Biochemist: The target is a 4Fe-4S binding domain protein from Erysipelotrichaceae.

Target sequence: MIFHIEFALYIFATEKHYVIINVFKKGGIRMPVKVNADTCIGCGACVGVCPVGALSMNADSKSECDEGTCIDCGSCISACPVEAISQ

Starting minibinder: SLYDRALLEMIRMLLYDFRDSVMDAQRASKDRKMYIDDARDYMSAIRELIEEAVERGLGNEVISILREVARRANEKVALVMAQLIRVTRRLQ

This is the structural model for those sequences.
């Protein structure tokens, strides 16, 4: 696995310098999902699809995102029937 | 070109590493934070490489790879692949 990345980065060095820097840097730009509580209807669909359990229902029965757990994948956005979730 | 093939191969490798990190996080009794951090780093790199690939006219090839990975993943990871397909189409 790692040797494939190093090979590709070697080739990229001549064409796209900043891409190589980002692949080596931990954590690029963070894009955790945000839930608009006013729009949220409390259905829990986003909780069910999250692959890492970053979304949970709070005391107001609204979805909340734990940014420390979120992997920025965005799959919950399309699961929300009222489009309450964005990146 | 050799560059285009290398770019697509890197996307494929990172997608499988992403899948493995997410599945490990799902099963972990310890080291869960490490698997989540790795998955997040893979996702960031994947999105940047997808943007590059689409800029080079490789969007359909990226979509093909995303479908391949989805077929070899559990349901939640396959939904992530579906979201990346939607992202890729928007960039095209």
């Amino acid at each position: 696995m790692i040797f494939h990345i190093e090979f590709a980065l070697y080739i990229f060095a001549t064409e796209k310098h900043y891409v190589i820097i980002n692949v080596f840097k931990k954590g690029g730009i963070r894009m955790p999902v945000k839930v608009n509580a006013d729009t949220c209807i409390g259905c829990g669909a986003c909780v069910g699809v999250c692959p890492v359990g970053a979304l949970s229902m709070n005391a107001d029965s609204k979805s909340e995102c734990d940014e420390g757990t979120c992997i920025d994948c965005g799959s919950c956005i399309s699961a929300c029937p009222v489009e309450a979730i964005s990146q | 070109s050799l560059y285009d093939r290398a770019l697509l191969e890197m996307i494929r490798m990172l997608l499988y590493d992403f899948r493995d990190s997410v599945m490990d996080a799902q099963r972990a009794s310890k080291d869960r934070k490490m698997y989540i951090d790795d998955a997040r780093d893979y996702m960031s790199a994947i999105r940047e490489l997808i943007e590059e690939a689409v800029e080079r006219g490789l969007g359909n090839e990226v979509i093909s790879i995303l479908r391949e990975v989805a077929r070899r993943a559990n349901e939640k990871v396959a939904l992530v692949m579906a979201q990346l397909i939607r992202v890729t189409r928007r960039l095209q």

Structural biologist: All the structures and outcomes here are model predictions, untested by experiment.

Biochemist: The first variant makes L2F, D41E and E48D in the binder. L2 has no steady contact, D41 grazes target G27, and E48 hydrogen-bonds to target N22. What happens?

Structural biologist: It underperforms the starting design in silico, so that stays our baseline. The pose shifts, F2 meets target H17, and E41 and D48 only brush the target. The shorter aspartate may be unable to reach N22.

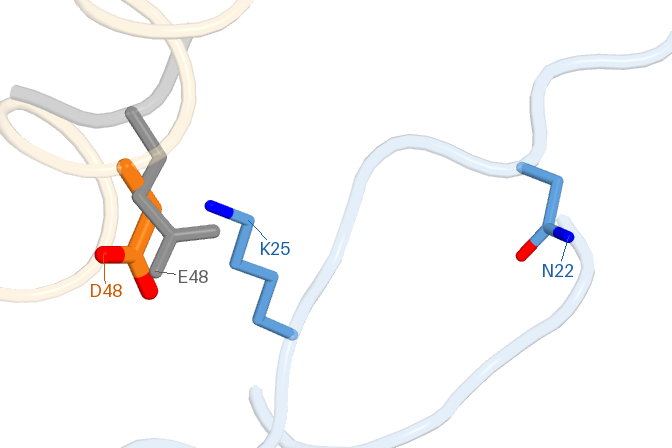
Binder mutation E48D near target N22 and K25, with the old side chain gray, the new one orange and target residues blue. Dashes in these pictures mark polar contacts in a single prediction; the discussion ignores those that don't recur across predictions.

Biochemist: What about M43P with E48Y? In binder helix 2, M43 rests against target C73, and E48 bonds to N22.

Structural biologist: Predicted affinity falls. P43 touches target D72 and C73, and Y48 finds F24. Proline lacks the backbone NH a helix needs, making it the likelier culprit.

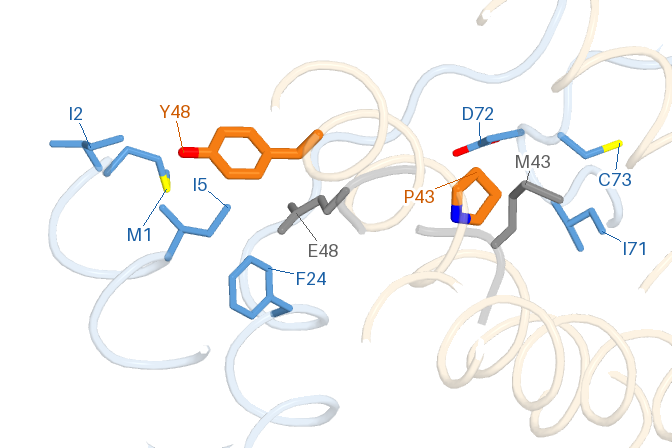
M43P and E48Y, with target F24, D72 and C73.

Biochemist: And L14F with V80E? L14 has no stable partner, while V80, in helix 4, touches target C73.

Structural biologist: Predicted affinity holds level, so the baseline stays. F14 meets target I5 and F24; E80 keeps C73, adds P51 and hydrogen-bonds to S75. Binder R47 loses its bond to target D72, perhaps offsetting those gains.

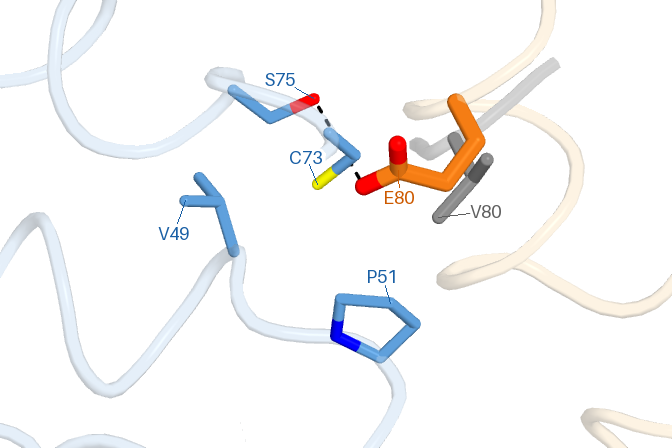
V80E among target P51, C73 and S75.

Biochemist: Next come L7Q, I36V and E52A. L7 makes no steady contact, I36 lies against target V52 and T69, and E52 forms a salt bridge with target K16.

Structural biologist: This performs much like the baseline in silico and isn't kept. V36 retains both partners, while Q7 and A52 only skim the target. The salt bridge seems dispensable.

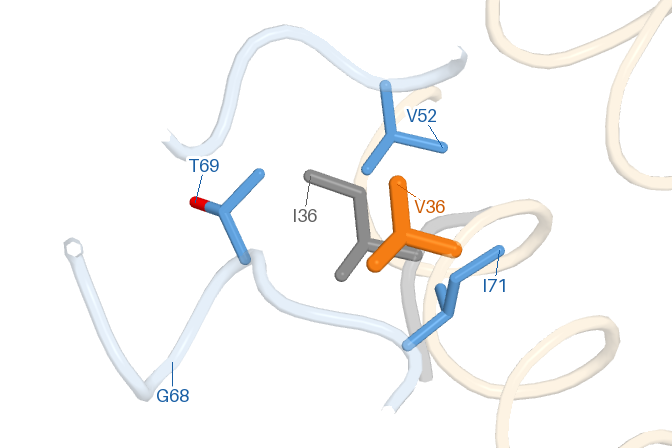
I36V beside target V52 and T69.

Biochemist: How about L49I, K76R and V80I? L49 grazes target V19, K76 leans on P51, and V80 on C73.

Structural biologist: That is expected to be a weaker binder. I49 loses contact, though R76 hydrogen-bonds to the backbone of target G48 and C50, and I80 adds P51. The contacts don't readily explain the decline.

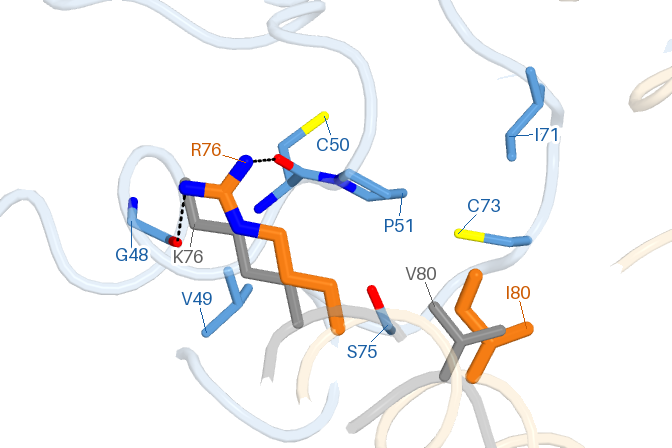
K76R and V80I near target G48, C50, P51 and C73.

Biochemist: Take R32Q with K76A. R32 hydrogen-bonds to the backbone of target V52, and K76 touches neighboring P51.

Structural biologist: Predicted affinity falls sharply, and the binder can't be placed reliably. Shortening both side chains may release its hold on that loop.

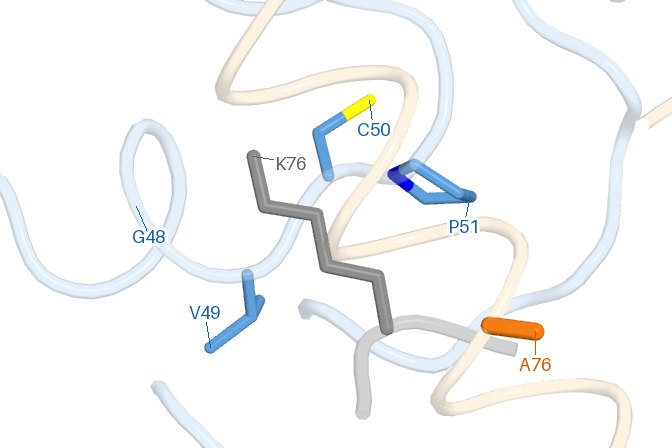
K76A, overlaid on the baseline's pose, near target V49 and P51.

Biochemist: What of A39I and R47Y? A39 sits against target I71, and R47 bonds to the backbone of D72 and C73.

Structural biologist: The variant underperforms in silico. I39 still meets I71, and Y47 touches target R30 and keeps the C73 bond but not D72. The pose shifts, possibly to accommodate the added bulk.

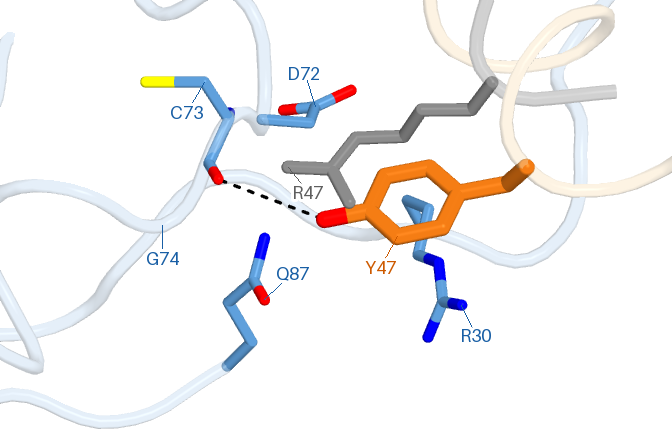
R47Y with target R30, D72 and C73.

Biochemist: Now D38L, R47K and E48Y. D38 has no steady partner, R47 bonds to target D72 and C73, and E48 to N22.

Structural biologist: Predicted affinity rises, and all three enter the baseline. K47 keeps the D72 backbone bond, Y48 lies against target F24 and G27, and L38 grazes Y18. Binder M10 also gains F24, and binder D17 bonds to target H17. Nonpolar contact around F24 may help, though E48Y wasn't enough alongside M43P.

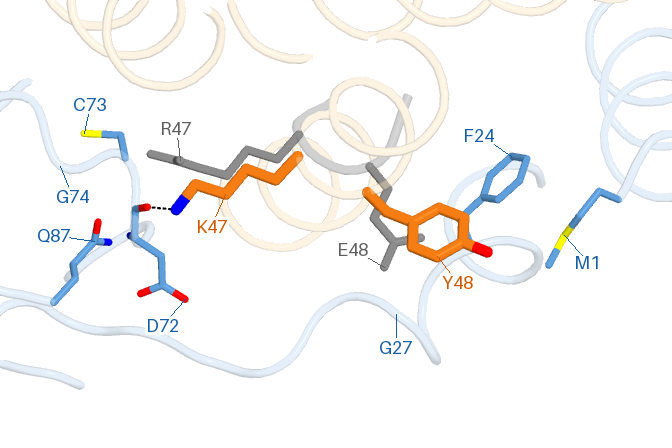
R47K and E48Y, with target F24, G27 and D72.

Biochemist: In helix 1, what do Y3L and A6V do? Y3 touches target I5, and A6 touches L9.

Structural biologist: They leave predicted affinity about the same and aren't adopted. L3 keeps I5, while V6 moves to target F12, apparently an even trade of nonpolar contacts.

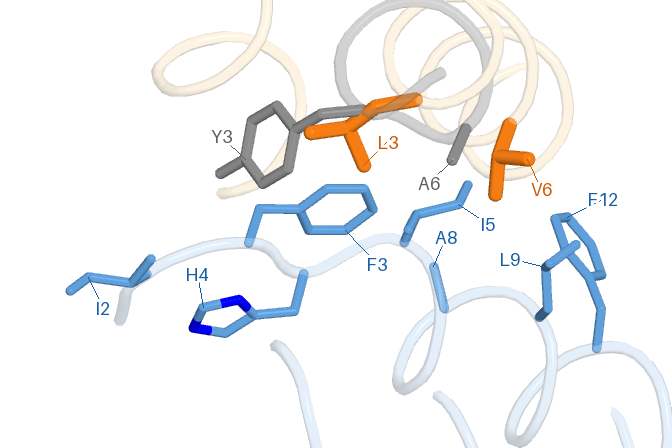
Y3L and A6V near target I5, L9 and F12.

Biochemist: Consider R40T and R86L. R40 bonds to the backbone of target G68 and C70 and touches I71 and the like-charged R30. R86 hydrogen-bonds to target S78.

Structural biologist: We expect a weaker binder. T40 retains only R30, and L86 scarcely reaches S78. Losing the arginines' hydrogen bonds probably outweighs any relief from charge repulsion.

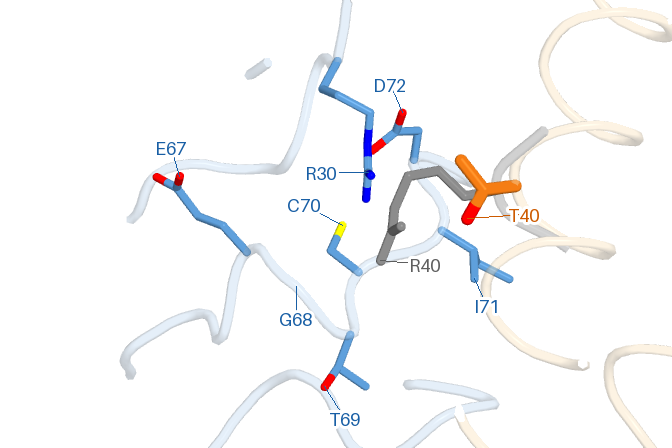
R40T with target R30, G68, C70 and I71.

Biochemist: And I36F, R40S and S44D? I36 contacts target V52 and T69, R40 bonds to G68 and C70, and S44 to the backbone of G28.

Structural biologist: It underperforms badly in silico, with no trustworthy bound arrangement. Phenylalanine may crowd the loops, serine lacks arginine's reach, and aspartate cannot donate a side-chain hydrogen bond, but their effects can't be separated.

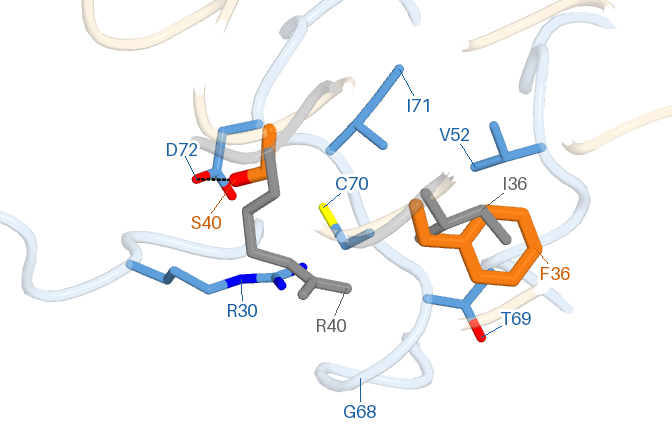
R40S and I36F near target V52, G68, T69 and C70.

Biochemist: Suppose F18Y joins L49I and K76R. F18 touches target I71, L49 now touches F24, and K76 spans V49 and P51.

Structural biologist: Predicted affinity drops steeply. All three keep their partners, and R76 again bonds to the target backbone, but binder M10 loses F24 and R86 loosens against S78. Burying a hydroxyl beside I71 could be costly, though the other two mutations have already featured in a decline.

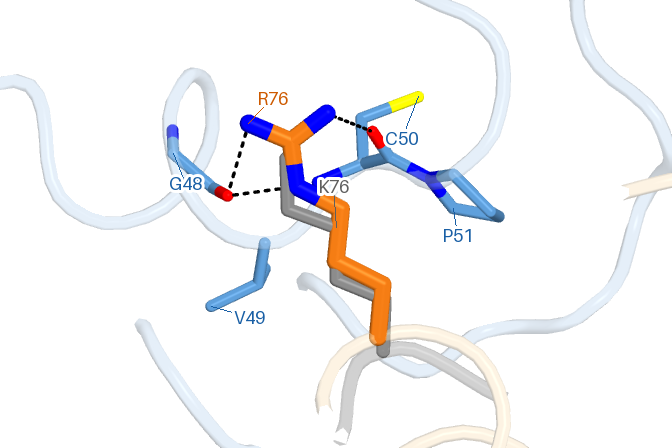
K76R beside target G48, V49, C50 and P51.

Biochemist: What about Y3N and E52N? Y3 touches target I5, and E52 now has no steady contact.

Structural biologist: In silico it roughly matches the baseline, which stays. N3 meets target L9 and N52 meets I5. Neither position seems to carry much weight.

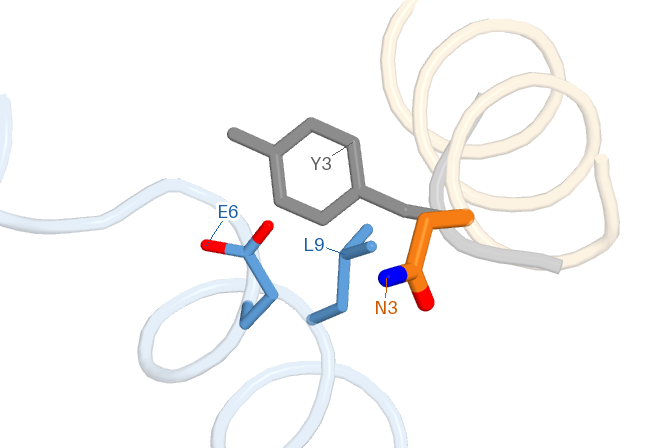
Y3N near target E6 and L9, with the old binder overlaid on the new pose.

Biochemist: Then L14K and Y48F? L14 currently contacts target I20, and Y48 contacts F24 and G27.

Structural biologist: This one is expected to bind more weakly. The pose shifts, K14 loses contact, and F48 moves to target N22, V23 and K26. Binder M10 and D17 lose contacts too. Either the new charge or the missing hydroxyl could be responsible.

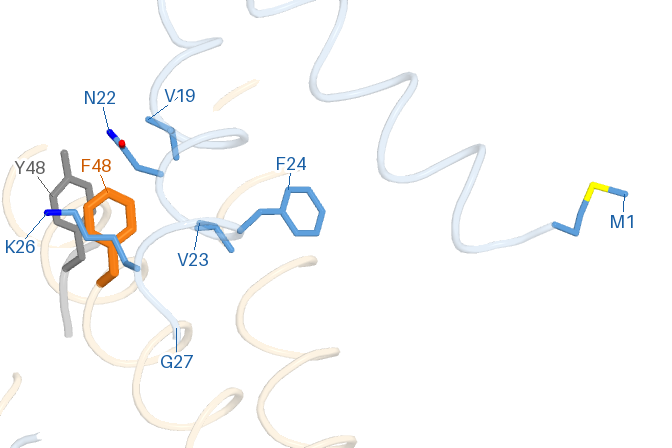
Y48F among target N22, V23, F24, K26 and G27.

Biochemist: How do D17E and Q83H fare? D17 bonds to target H17; Q83 lies against target G74 and S75 and bonds to S78.

Structural biologist: The pair outperforms the baseline in silico and is carried forward. E17 forms a salt bridge with target K16. H83 keeps the S78 bond and adds one to the G74 backbone, while binder K47 gains a bond to target Q87. A compact polar ring plausibly suits this small-residue patch, though E17 may contribute.

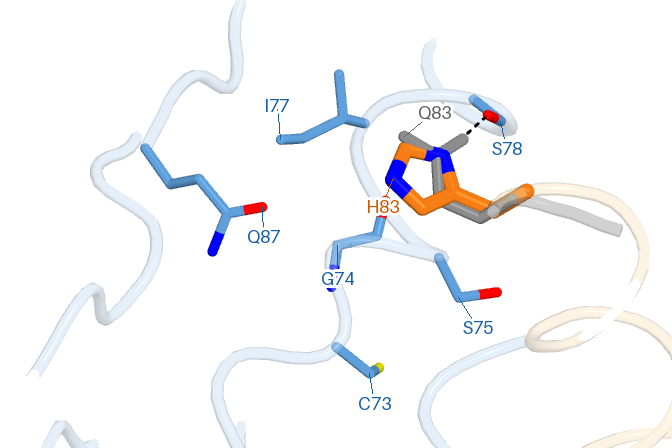
Q83H with target G74, S75 and S78.

Biochemist: Next, M10Q and H83Y. M10 sits against target F12 and F24, and H83 bonds to G74 and S78.

Structural biologist: A much weaker binder is expected. Q10 has no stable contact, and Y83 touches target C73, G74 and S75 without either hydrogen bond. Tyrosine probably cannot reproduce histidine's bonding geometry, and glutamine suits aromatic partners less than methionine does.

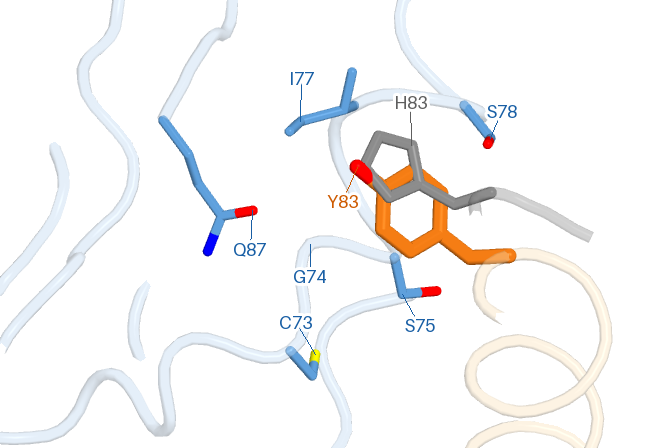
H83Y near target C73, G74, S75 and S78.

Biochemist: What about D24L and D37E? Neither original residue steadily touches the target.

Structural biologist: Predicted affinity rises, so both join the baseline. The new residues make no steady contact either, and the E17 salt bridge and M10's contact with target F12 disappear. Contacts don't explain the gain; leucine and glutamate favor helices more than aspartate does, which might stabilize the binder.

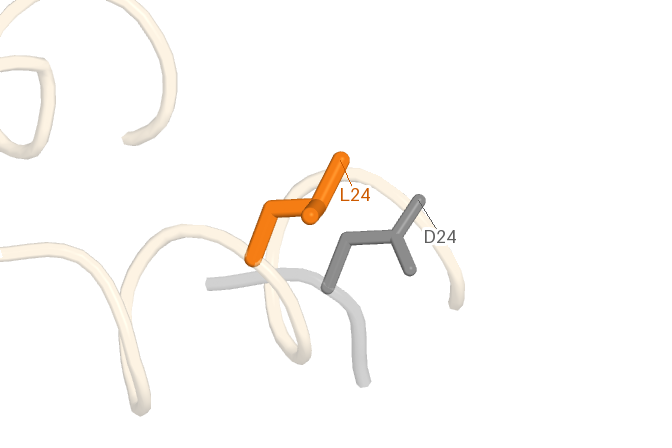
D24L, with no target residue close enough to draw.

Biochemist: Take M10F, A39Y and R40I. M10 now just grazes target I20, A39 touches I71, and R40 bonds to G68 and C70 while contacting R30, I71 and D72.

Structural biologist: Predicted affinity plunges, and no dependable pose emerges. Isoleucine cannot make arginine's hydrogen bonds, and tyrosine may not fit where alanine did.

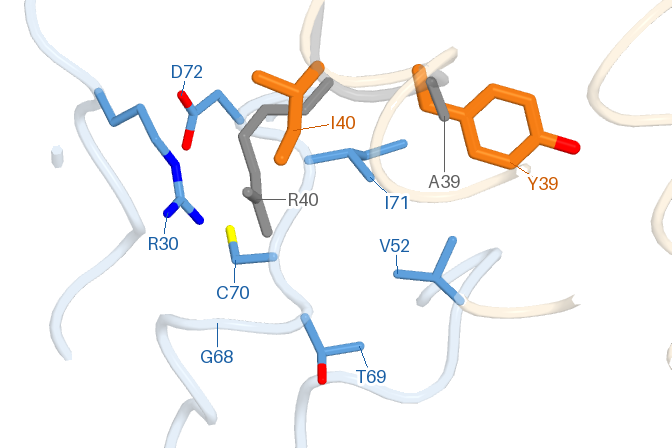
R40I and A39Y near target G68, C70 and I71.

Biochemist: And Y3N, R32Y and I36M? Y3 now lacks a steady partner, R32 bonds to target V52, and I36 touches V52, T69 and I71.

Structural biologist: It underperforms in silico and isn't kept. The pose shifts, N3 brushes target K16, Y32 makes no steady contact, and M36 keeps only T69 and I71. Letting go of V52 is the likely cost.

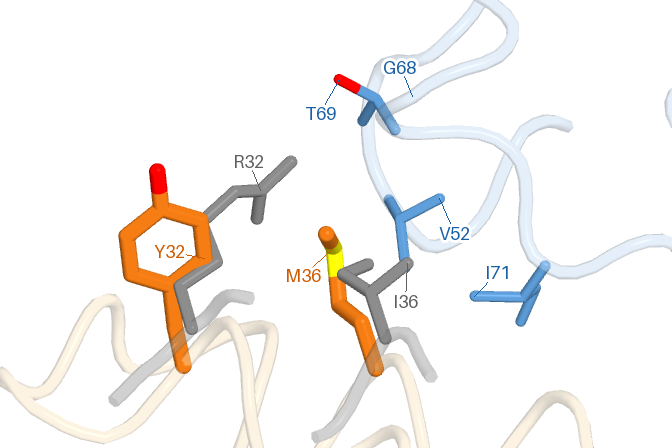
I36M and R32Y with target V52, T69 and I71.

Biochemist: Which design comes out best overall?

Structural biologist: The one carrying D17E, D24L, D37E, D38L, R47K, E48Y and Q83H. It far outperforms the start in silico, with a confidently predicted interface.

Its sequence: SLYDRALLEMIRMLLYEFRDSVMLAQRASKDRKMYIELARDYMSAIKYLIEEAVERGLGNEVISILREVARRANEKVALVMAHLIRVTRRLQ

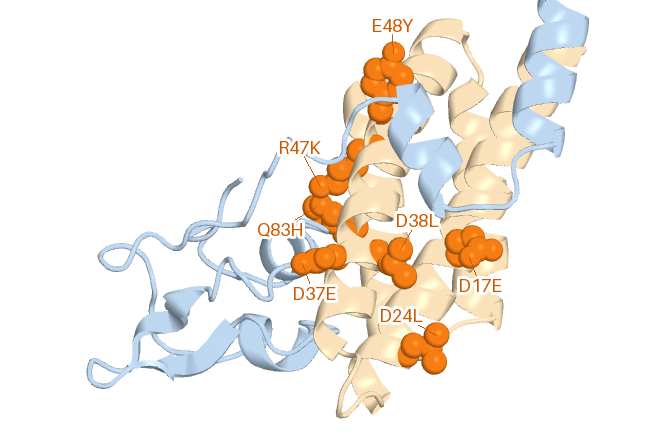
The final complex, with the target pale blue, the binder pale orange and side chains that differ from the start as orange spheres.

Biochemist: So what does this target want from a binder?

Structural biologist: The predictions favor nonpolar contact with its cysteine-rich loops, surrounded by hydrogen bonds. Binder F18, I36 and a small A39 cover target I71; M43 and V80 cover C73; V22, K76 and L79 meet P51 or V49. Long polar side chains reach the target backbone: Q26 to P51, R32 to V52, R40 to G68 and C70, and K47 to D72. H83 bonds to target G74 and S78, R86 also holds S78, and Y48 ends up against K26.

Since mutations always came in groups, the warnings are inferences. The predictions disfavor replacing binder R32, R40 or K76, adding bulk at 36 or 39, proline at 43 and tyrosine at 83. Positions 3 and 52 look tolerant, and extra contacts alone don't reliably raise predicted affinity.